Side-chain swaps in a minibinder against a BPSL0067 family protein

An isoleucine on one strand of the target, a bacterial BPSL0067 family protein, sits among hydrophobic side chains from several parts of the 94-residue starting minibinder. All structures and binding effects here are model predictions, and experiments might show something different.

Target sequence: MEGKPSVGTKQCVALVKFYAKAPASSLWREGAPVKGNMLLREGTAIATFVNGRYPNHASGNHAALYVGQDAGGIYVIDQWSKVNKIQARKLPFLGKNKHGGWADPSNNGDAFSVVE

Starting binder: VARLRVDRRFLRELLRIEDPGTQLFVAMIAFSILLRQGRSSSRKYRRARRFKRRFIRRARRRLRSSGSGAVTFSERELRRLSRQMKALIREILQ

This is the structural model for those sequences.
Amino acid sequence: MEGKPSVGTKQCVALVKFYAKAPASSLWREGAPVKGNMLLREGTAIATFVNGRYPNHASGNHAALYVGQDAGGIYVIDQWSKVNKIQARKLPFLGKNKHGGWADPSNNGDAFSVVE
Amino acid sequence: VARLRVDRRFLRELLRIEDPGTQLFVAMIAFSILLRQGRSSSRKYRRARRFKRRFIRRARRRLRSSGSGAVTFSERELRRLSRQMKALIREILQ
């Protein structure tokens, strides 16, 4: 599978980032970590953050809908840009990389926090 | 402290998204934000909450039954869900 992003996928990312800067709105803020939050409601918007902010950089940004979690990871609904499809999947807890940041943040359950 | 808000402009732009899957996903995020803003008591927001919950629970059931840890939604299903979601958004905008 080629996995190349389509126009629709780029529009989704751009639209979300665009409205994070919209008038009367603030940028997404990092809320509580998802891991271990057993009271988090299904369908909550979650994302990866860097220093409390949703990054404006190209790669590494990821947003999803929370479904649940177990000891090994979190379950989410997200859109995988390379295949341009909505999917439900498990994001394992992968821990940190050798530099102290989260390993593979967009696929790592450890890296996700609630969108505030 | 200001928070990200989903407003009418956002919802109108959301309706312009071409791809049904992308449109549905962005809409689910928008509904999540709207419901956190305390708008869940009105009938039209309650219907949006019910739609989102059904979608999420359907995904959860498929994950539990799949054994593989990942499932996809067919294009036909995404188009059907997207049409239902658009109707809800248009109702909110009125």

That isoleucine is the target's Ile86, met by the binder's Leu24, Phe25, Phe55, Phe73 and Leu78. Binder helices 2 and 3 supply most of the interface, and the loop after helix 3 pairs with the target's backbone. Each mutant is made from the current lead, the best design up to that point, and compared with it. Unless a mutant takes the lead, its swaps are dropped.

1. Does F10L/A59V do anything to binding at all? Yes, it is predicted to weaken it. Binder position 10, in helix 1, has no steady contact as Phe or Leu. In helix 3, Val59 rests on target Ile77 as Ala59 did, but binder Arg57 loses its salt bridge to target Glu42, and binder Leu63 and Ala70 leave target Arg89. The branched valine may be too bulky here.

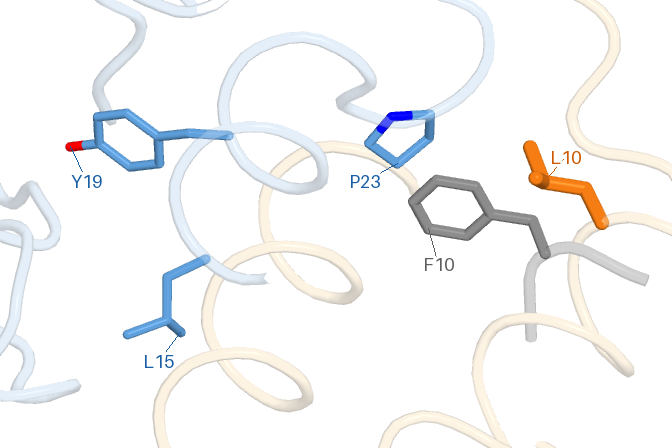
F10L near target Leu15, Tyr19 and Pro23, with the old side chain gray, the new one orange and target residues blue. Here and below, any dashes link polar atoms that lie close in one sampled model; the description keeps to bonds found in a majority of the models.

2. True or false: F10Y/L63W strengthens binding to the target. False; modelled binding gets weaker. Binder Tyr10 gains a hydrogen bond and packing at target Pro23, and Trp63 in helix 3 keeps leucine's partners, target Tyr75, Ala88 and Arg89. But the pose shifts, parting binder Phe25 from target Ile86 and Phe55 from target Ile77. Those losses may outweigh the gains.

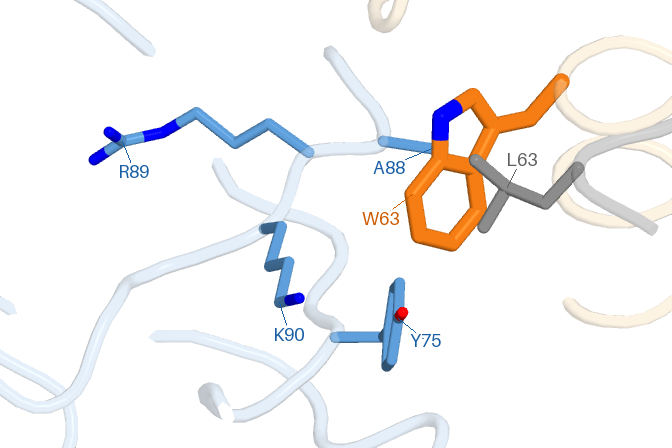
L63W beside target Tyr75, Ala88, Arg89 and Lys90.

3. If the L24R/K52R mutant were made, would it lose its grip on the target? Yes, its predicted grip loosens greatly, and no reliable pose emerges. Leu24 in binder helix 2 had covered target Ile86, while Lys52 in helix 3 hydrogen-bonded to the backbone of target Gly43. A charge against isoleucine is a plausible problem, though arginine's broader tip might also fit poorly at 52.

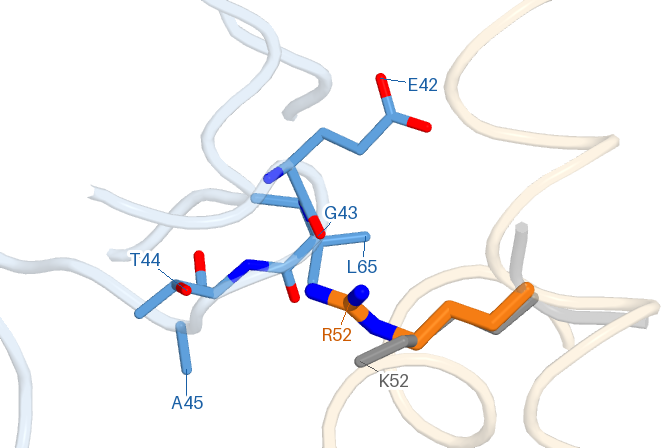
K52R near target Glu42, Gly43 and Thr44, with the mutant laid onto the earlier pose.

4. Would you expect D7M/F10I to loosen this binder's hold on the target? No, the computed hold is about the same. In helix 1, position 7 makes no lasting contact as Asp or Met, and Ile10 only grazes target Ala24. Binder Leu4 leaves target Trp28 while binder Ile33 reaches it, perhaps an even trade.

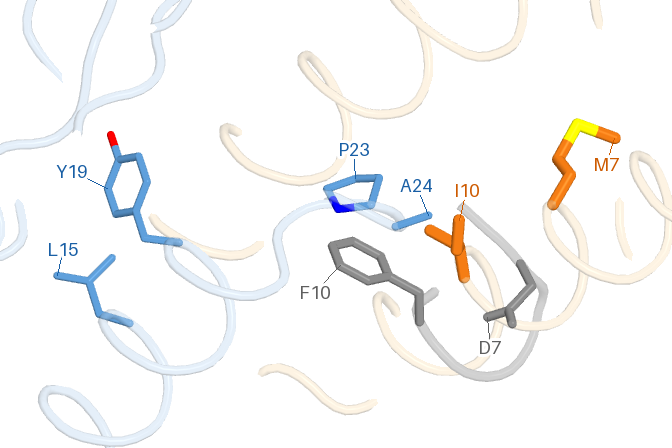
F10I and D7M with target Leu15, Tyr19, Pro23 and Ala24.

5. Does R5A/R36E change binding at all? Not really, the prediction is neutral. Binder Arg5 had no steady partner, and Ala5 merely brushes the target. In helix 2, Arg36 formed a salt bridge with target Glu116, and Glu36 forms one with target Arg41 instead. With both charges within reach, this position seems able to take either sign.

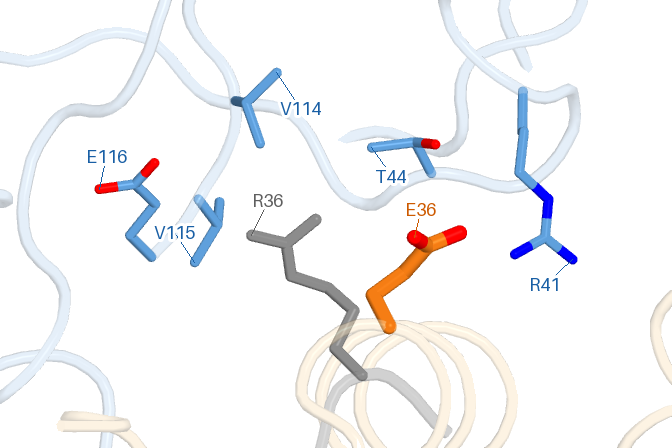
R36E with target Arg41, Val114 and Glu116.

6. True or false: E13R/R57N strengthens binding. False; predicted binding is essentially unchanged. Binder position 13, in helix 1, goes from skimming target Tyr19 to skimming target Phe18. Asn57 in helix 3 gives up arginine's salt bridge to target Glu42, which may matter little because binder Arg60 still pairs with that glutamate.

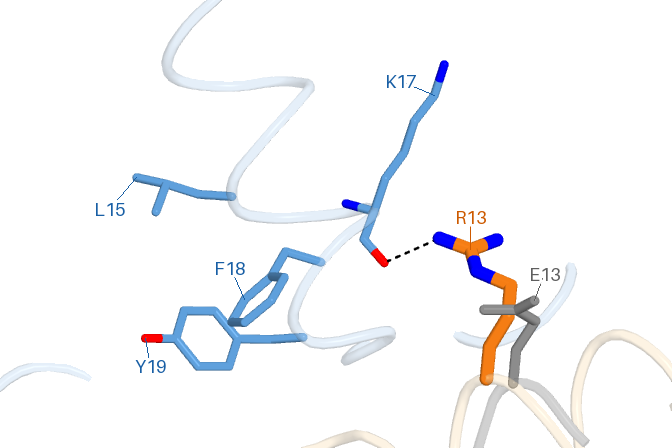
E13R near target Lys17, Phe18 and Tyr19.

7. Would the L4N/I29T mutant lose its grip on the target? No, its modelled grip stays about the same. Binder Asn4 abandons leucine's contact with target Trp28, and Thr29 in helix 2 only grazes target Leu65, where isoleucine packed. Binder Ile33 now settles against target Trp28, Ala45 and Val115, possibly making up the hydrophobic loss.

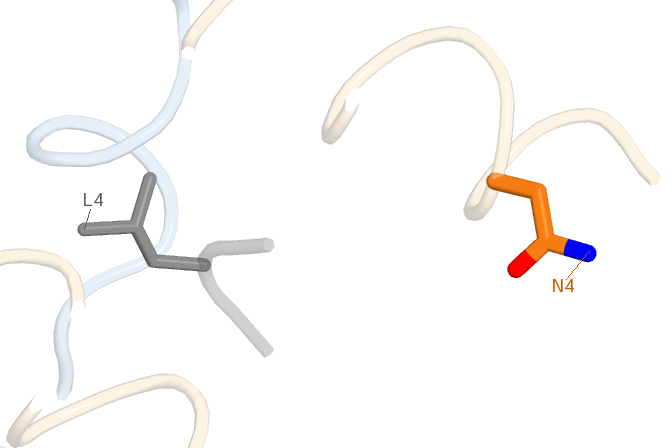
L4N with the old binder laid onto the new pose and no target residue close enough to draw.

8. Would you expect S32H/R36N to loosen the hold? Yes, it is predicted to loosen. In binder helix 2, Ser32 hydrogen-bonded to the backbone of target Gly43 and Ala45. His32 keeps only the Ala45 bond, while packing on that residue and target Thr44. Binder Asn36 loses the salt bridge to target Glu116 and, unlike Glu36, finds no substitute. Either loss could be responsible.

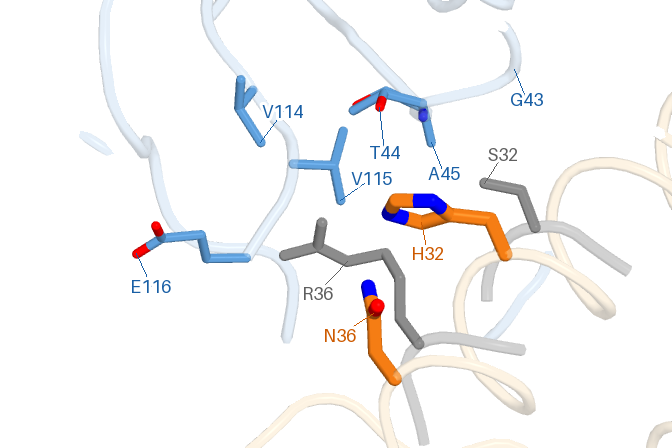
S32H and R36N with target Gly43, Thr44, Ala45 and Glu116.

9. Does F10I/A70R do anything to binding? Yes, it is predicted to strengthen it, and this mutant becomes the current lead. Binder Ile10 only brushes target Pro23. In the loop after helix 3, Arg70 packs on target Arg89 as alanine did and adds a hydrogen bond to target Gln87, despite bringing like charges together. Since F10I was part of a neutral pair earlier, Arg70 is the likelier contributor, though it is never tried alone.

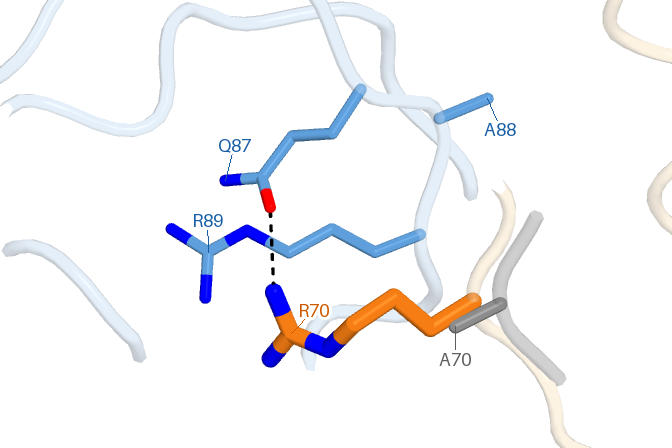
A70R beside target Gln87, Ala88 and Arg89.

10. True or false: F25D/F73G strengthens binding. False; computed binding is far weaker, with no dependable pose. Phe25 in binder helix 2 had nestled among target Ala64, Asp78, Gln79 and Ile86. Phe73 in the loop both covered Ile86 and hydrogen-bonded to its backbone. Aspartate puts a charge near target Asp78 and glycine has no side chain to pack, so the hydrophobic cluster probably comes apart.

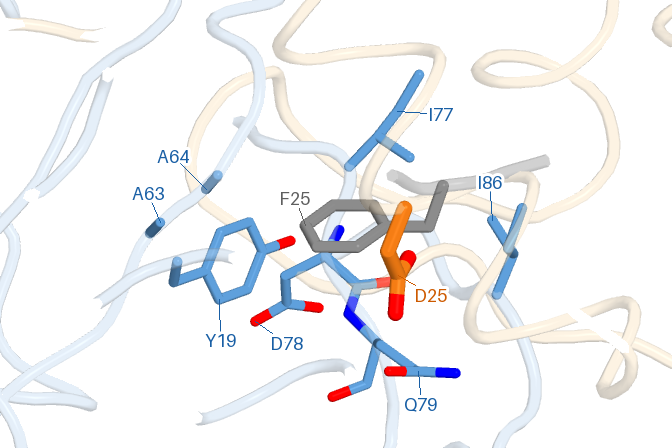
F25D among target Ala64, Asp78, Gln79 and Ile86, with the mutant laid onto the earlier pose.

11. If E18S/F73N were made, would the binder lose its grip? Yes, its predicted grip loosens sharply. Binder loop position 18 has no stable contact before or after. Asn73 loses both the packing and the backbone bond to target Ile86, the pose shifts, and binder Phe55 leaves Ile86 too. The phenylalanine ring may be what holds this loop in place for backbone pairing.

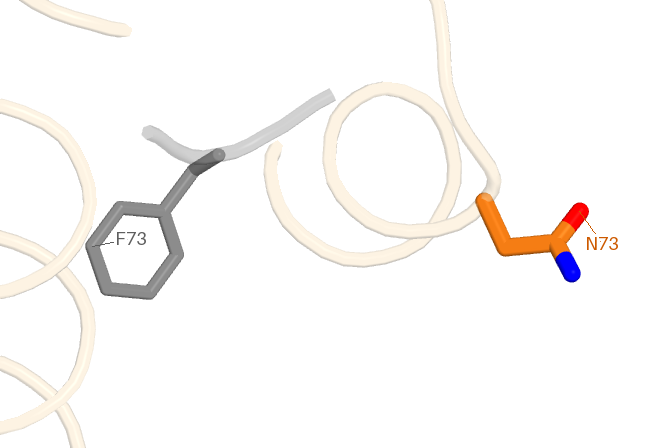
F73N with the old binder laid onto the new pose and no target residue near enough to show.

12. Would you expect D19E/R60H to loosen the hold? No, the modelled hold is much the same. Binder loop position 19 barely reaches target Asn84 with either acid. His60 in helix 3 replaces arginine's salt bridge to target Glu42 with a hydrogen bond and still packs on target Val67, so a polar partner appears sufficient.

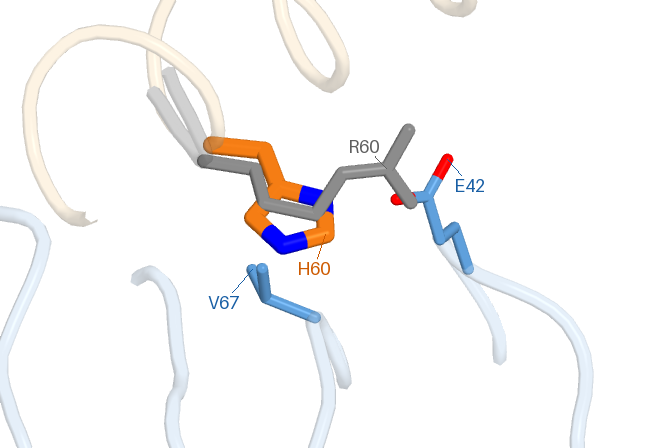
R60H with target Glu42 and Val67.

13. Does F25R/L78N affect binding at all? Yes, it is predicted to weaken it greatly. Binder Arg25 keeps only target Gln79 among phenylalanine's partners. Asn78 in helix 4 still touches target Ile86, as leucine did, and even hydrogen-bonds to its backbone, but binder Val71 stops packing on target Ala88. One new polar bond seems poor compensation for the lost hydrophobic cover.

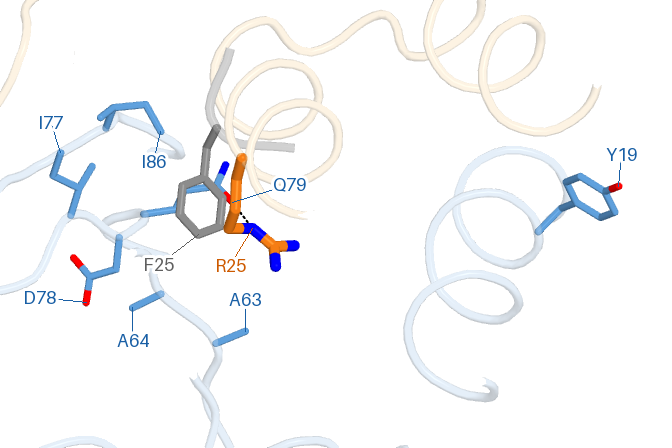
F25R among target Ala64, Asp78, Gln79 and Ile86.

14. True or false: E18I/V26Y strengthens binding. True, predicted binding improves, and this mutant takes over as the current lead, keeping F10I/A70R. Binder Ile18, like the glutamate, has no steady partner. In helix 2, Val26 only grazed target Tyr19, whereas Tyr26 lies along the target loop of Lys21, Ala22 and Pro23. Binder Ile10, Glu13 and Leu14 also close in on that loop, although binder Ser32 and Ile56 each lose a contact. The ring plausibly extends the interface, but the paired swap leaves the credit uncertain.

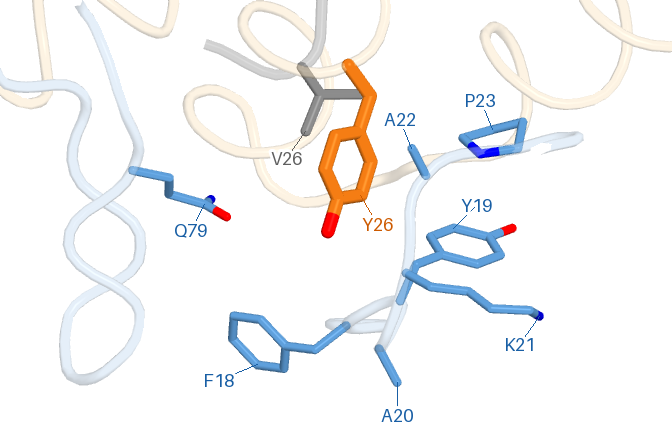
V26Y beside target Tyr19, Lys21, Ala22 and Pro23.

15. Would the L24K/R83Y mutant lose its grip? Yes, its computed grip is far looser. Position 83 in binder helix 4 has no steady contact either way. Binder Lys24 loses leucine's contact with target Ile86, the pose shifts, and helix 1 lets go of target Pro23 and Ala24. Together with L24R, this suggests that a positive charge suits position 24 poorly.

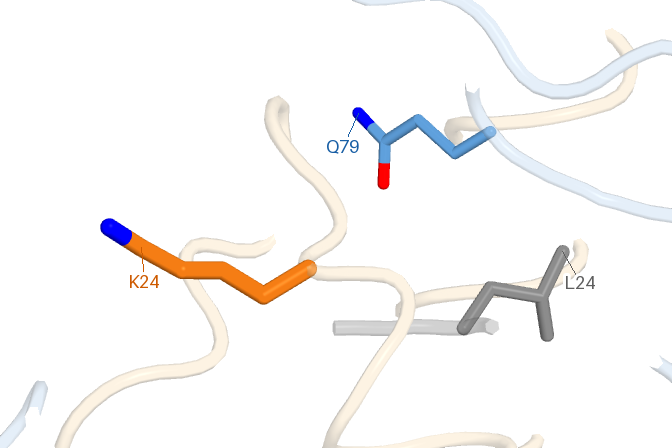
L24K with target Gln79, the old binder being laid onto the new pose.

16. Would you expect Y26W/R83K to loosen the hold? No, the predicted hold is about unchanged. Binder Trp26 covers the same target loop as tyrosine and also reaches target Ala63, while binder Glu13 slips off target Pro23. Binder Lys83, like arginine, has no lasting contact. There seems to be room for a larger ring, with no clear reward.

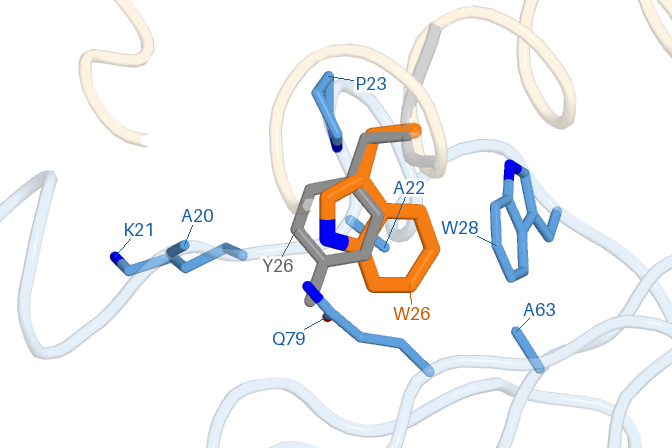
Y26W with target Lys21, Ala22, Pro23 and Ala63.

17. Does F25Q/M28V do anything to binding? Yes, modelled binding becomes far weaker, and no trustworthy pose is found. Both swaps lie in binder helix 2, where Phe25 filled the site beside target Ile86 and Met28 reached target Leu65. Glutamine is uncharged, which hints that avoiding charge at 25 is not enough, though the shorter valine may share the blame.

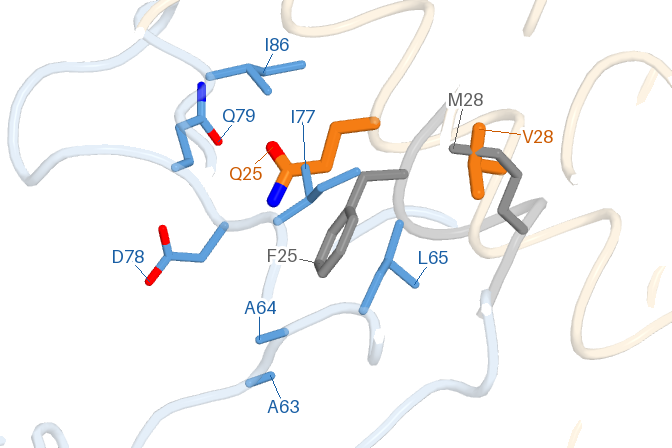
F25Q and M28V with target Ala64, Leu65, Gln79 and Ile86.

18. True or false: Y26F/I56K strengthens binding. False; predicted binding gets much weaker. The pose shifts, and binder Phe26 loses tyrosine's contacts with the target loop. In helix 3, Ile56 packed on target Glu42, Gly43 and Ile77, but Lys56 keeps only Glu42. Since tryptophan serves at 26 without a hydroxyl, a charge on the hydrophobic face of helix 3 is the likelier cause, though this remains an inference.

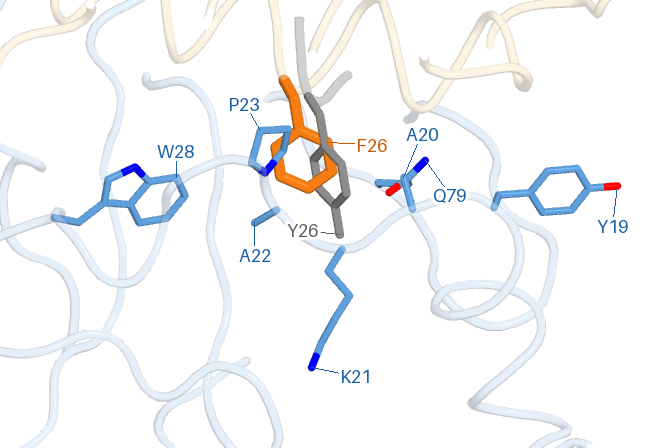
Y26F near target Lys21, Ala22, Pro23 and Trp28.

19. If I56F/L78R were made, would the binder lose its grip? Yes, its predicted grip loosens greatly. Binder Phe56 keeps isoleucine's partners and adds target Leu65 and Val67, but binder Met28 loses Leu65. Binder Arg78 leaves target Ile86 and lies against target Lys85, another positive residue. Uncovering Ile86 may be the cost, or the ring at 56 may crowd helix 2.

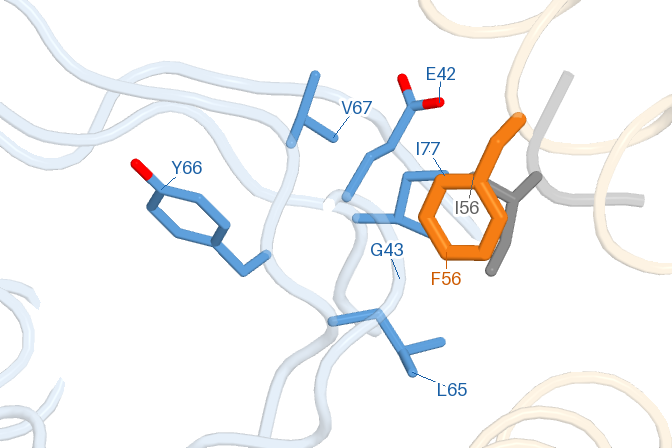
I56F with target Glu42, Gly43, Leu65, Val67 and Ile77.

The best design overall is mutant 14, which carries F10I/E18I/V26Y/A70R. It is predicted to bind far better than the starting binder, with a confidently modelled interface.

Final binder: VARLRVDRRILRELLRIIDPGTQLFYAMIAFSILLRQGRSSSRKYRRARRFKRRFIRRARRRLRSSGSGRVTFSERELRRLSRQMKALIREILQ

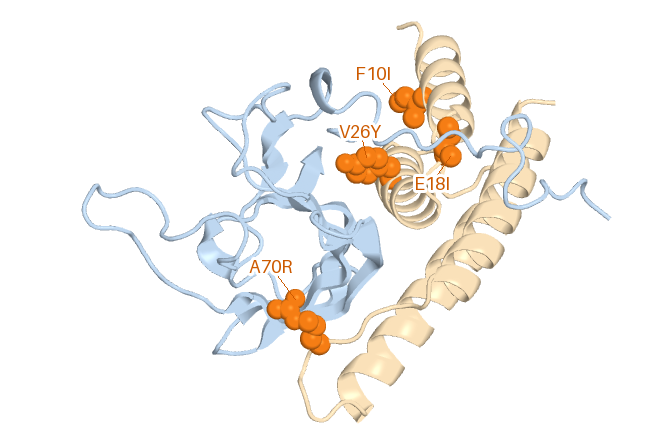
The final complex, with the target pale blue, the binder pale orange and side chains that differ from the start as orange spheres.

Because swaps come in pairs, what this target wants from any single position is an inference. Above all, the predictions favor hydrophobic cover for the target's Ile86, Ile77 and Leu65. On the binder, that means phenylalanine at 25, 55 and 73, leucine at 24 and 78, and aliphatic side chains such as Met28 and Ile56. Binder Val71 and Phe73 should keep their backbone pairing with target Ala88 and Ile86.

Around this core, the predictions favor tyrosine or tryptophan at binder position 26 against the target's Pro23 loop, and arginine at 70 reaching target Gln87. Ser32 and Lys52 are worth keeping for their bonds to the backbone of target Gly43. Binder position 36 appears to accept either charge, and 60 either arginine or histidine, while 4, 5, 7, 13, 19 and 57 look tolerant.

The main thing to avoid is a charged or polar side chain at binder positions 24, 25, 56, 73 or 78, since every mutant with one is predicted to bind far more weakly. Extra bulk at 32, 56, 59 or 63 also appears only in mutants with weaker predicted binding, even when the larger residue gains contacts.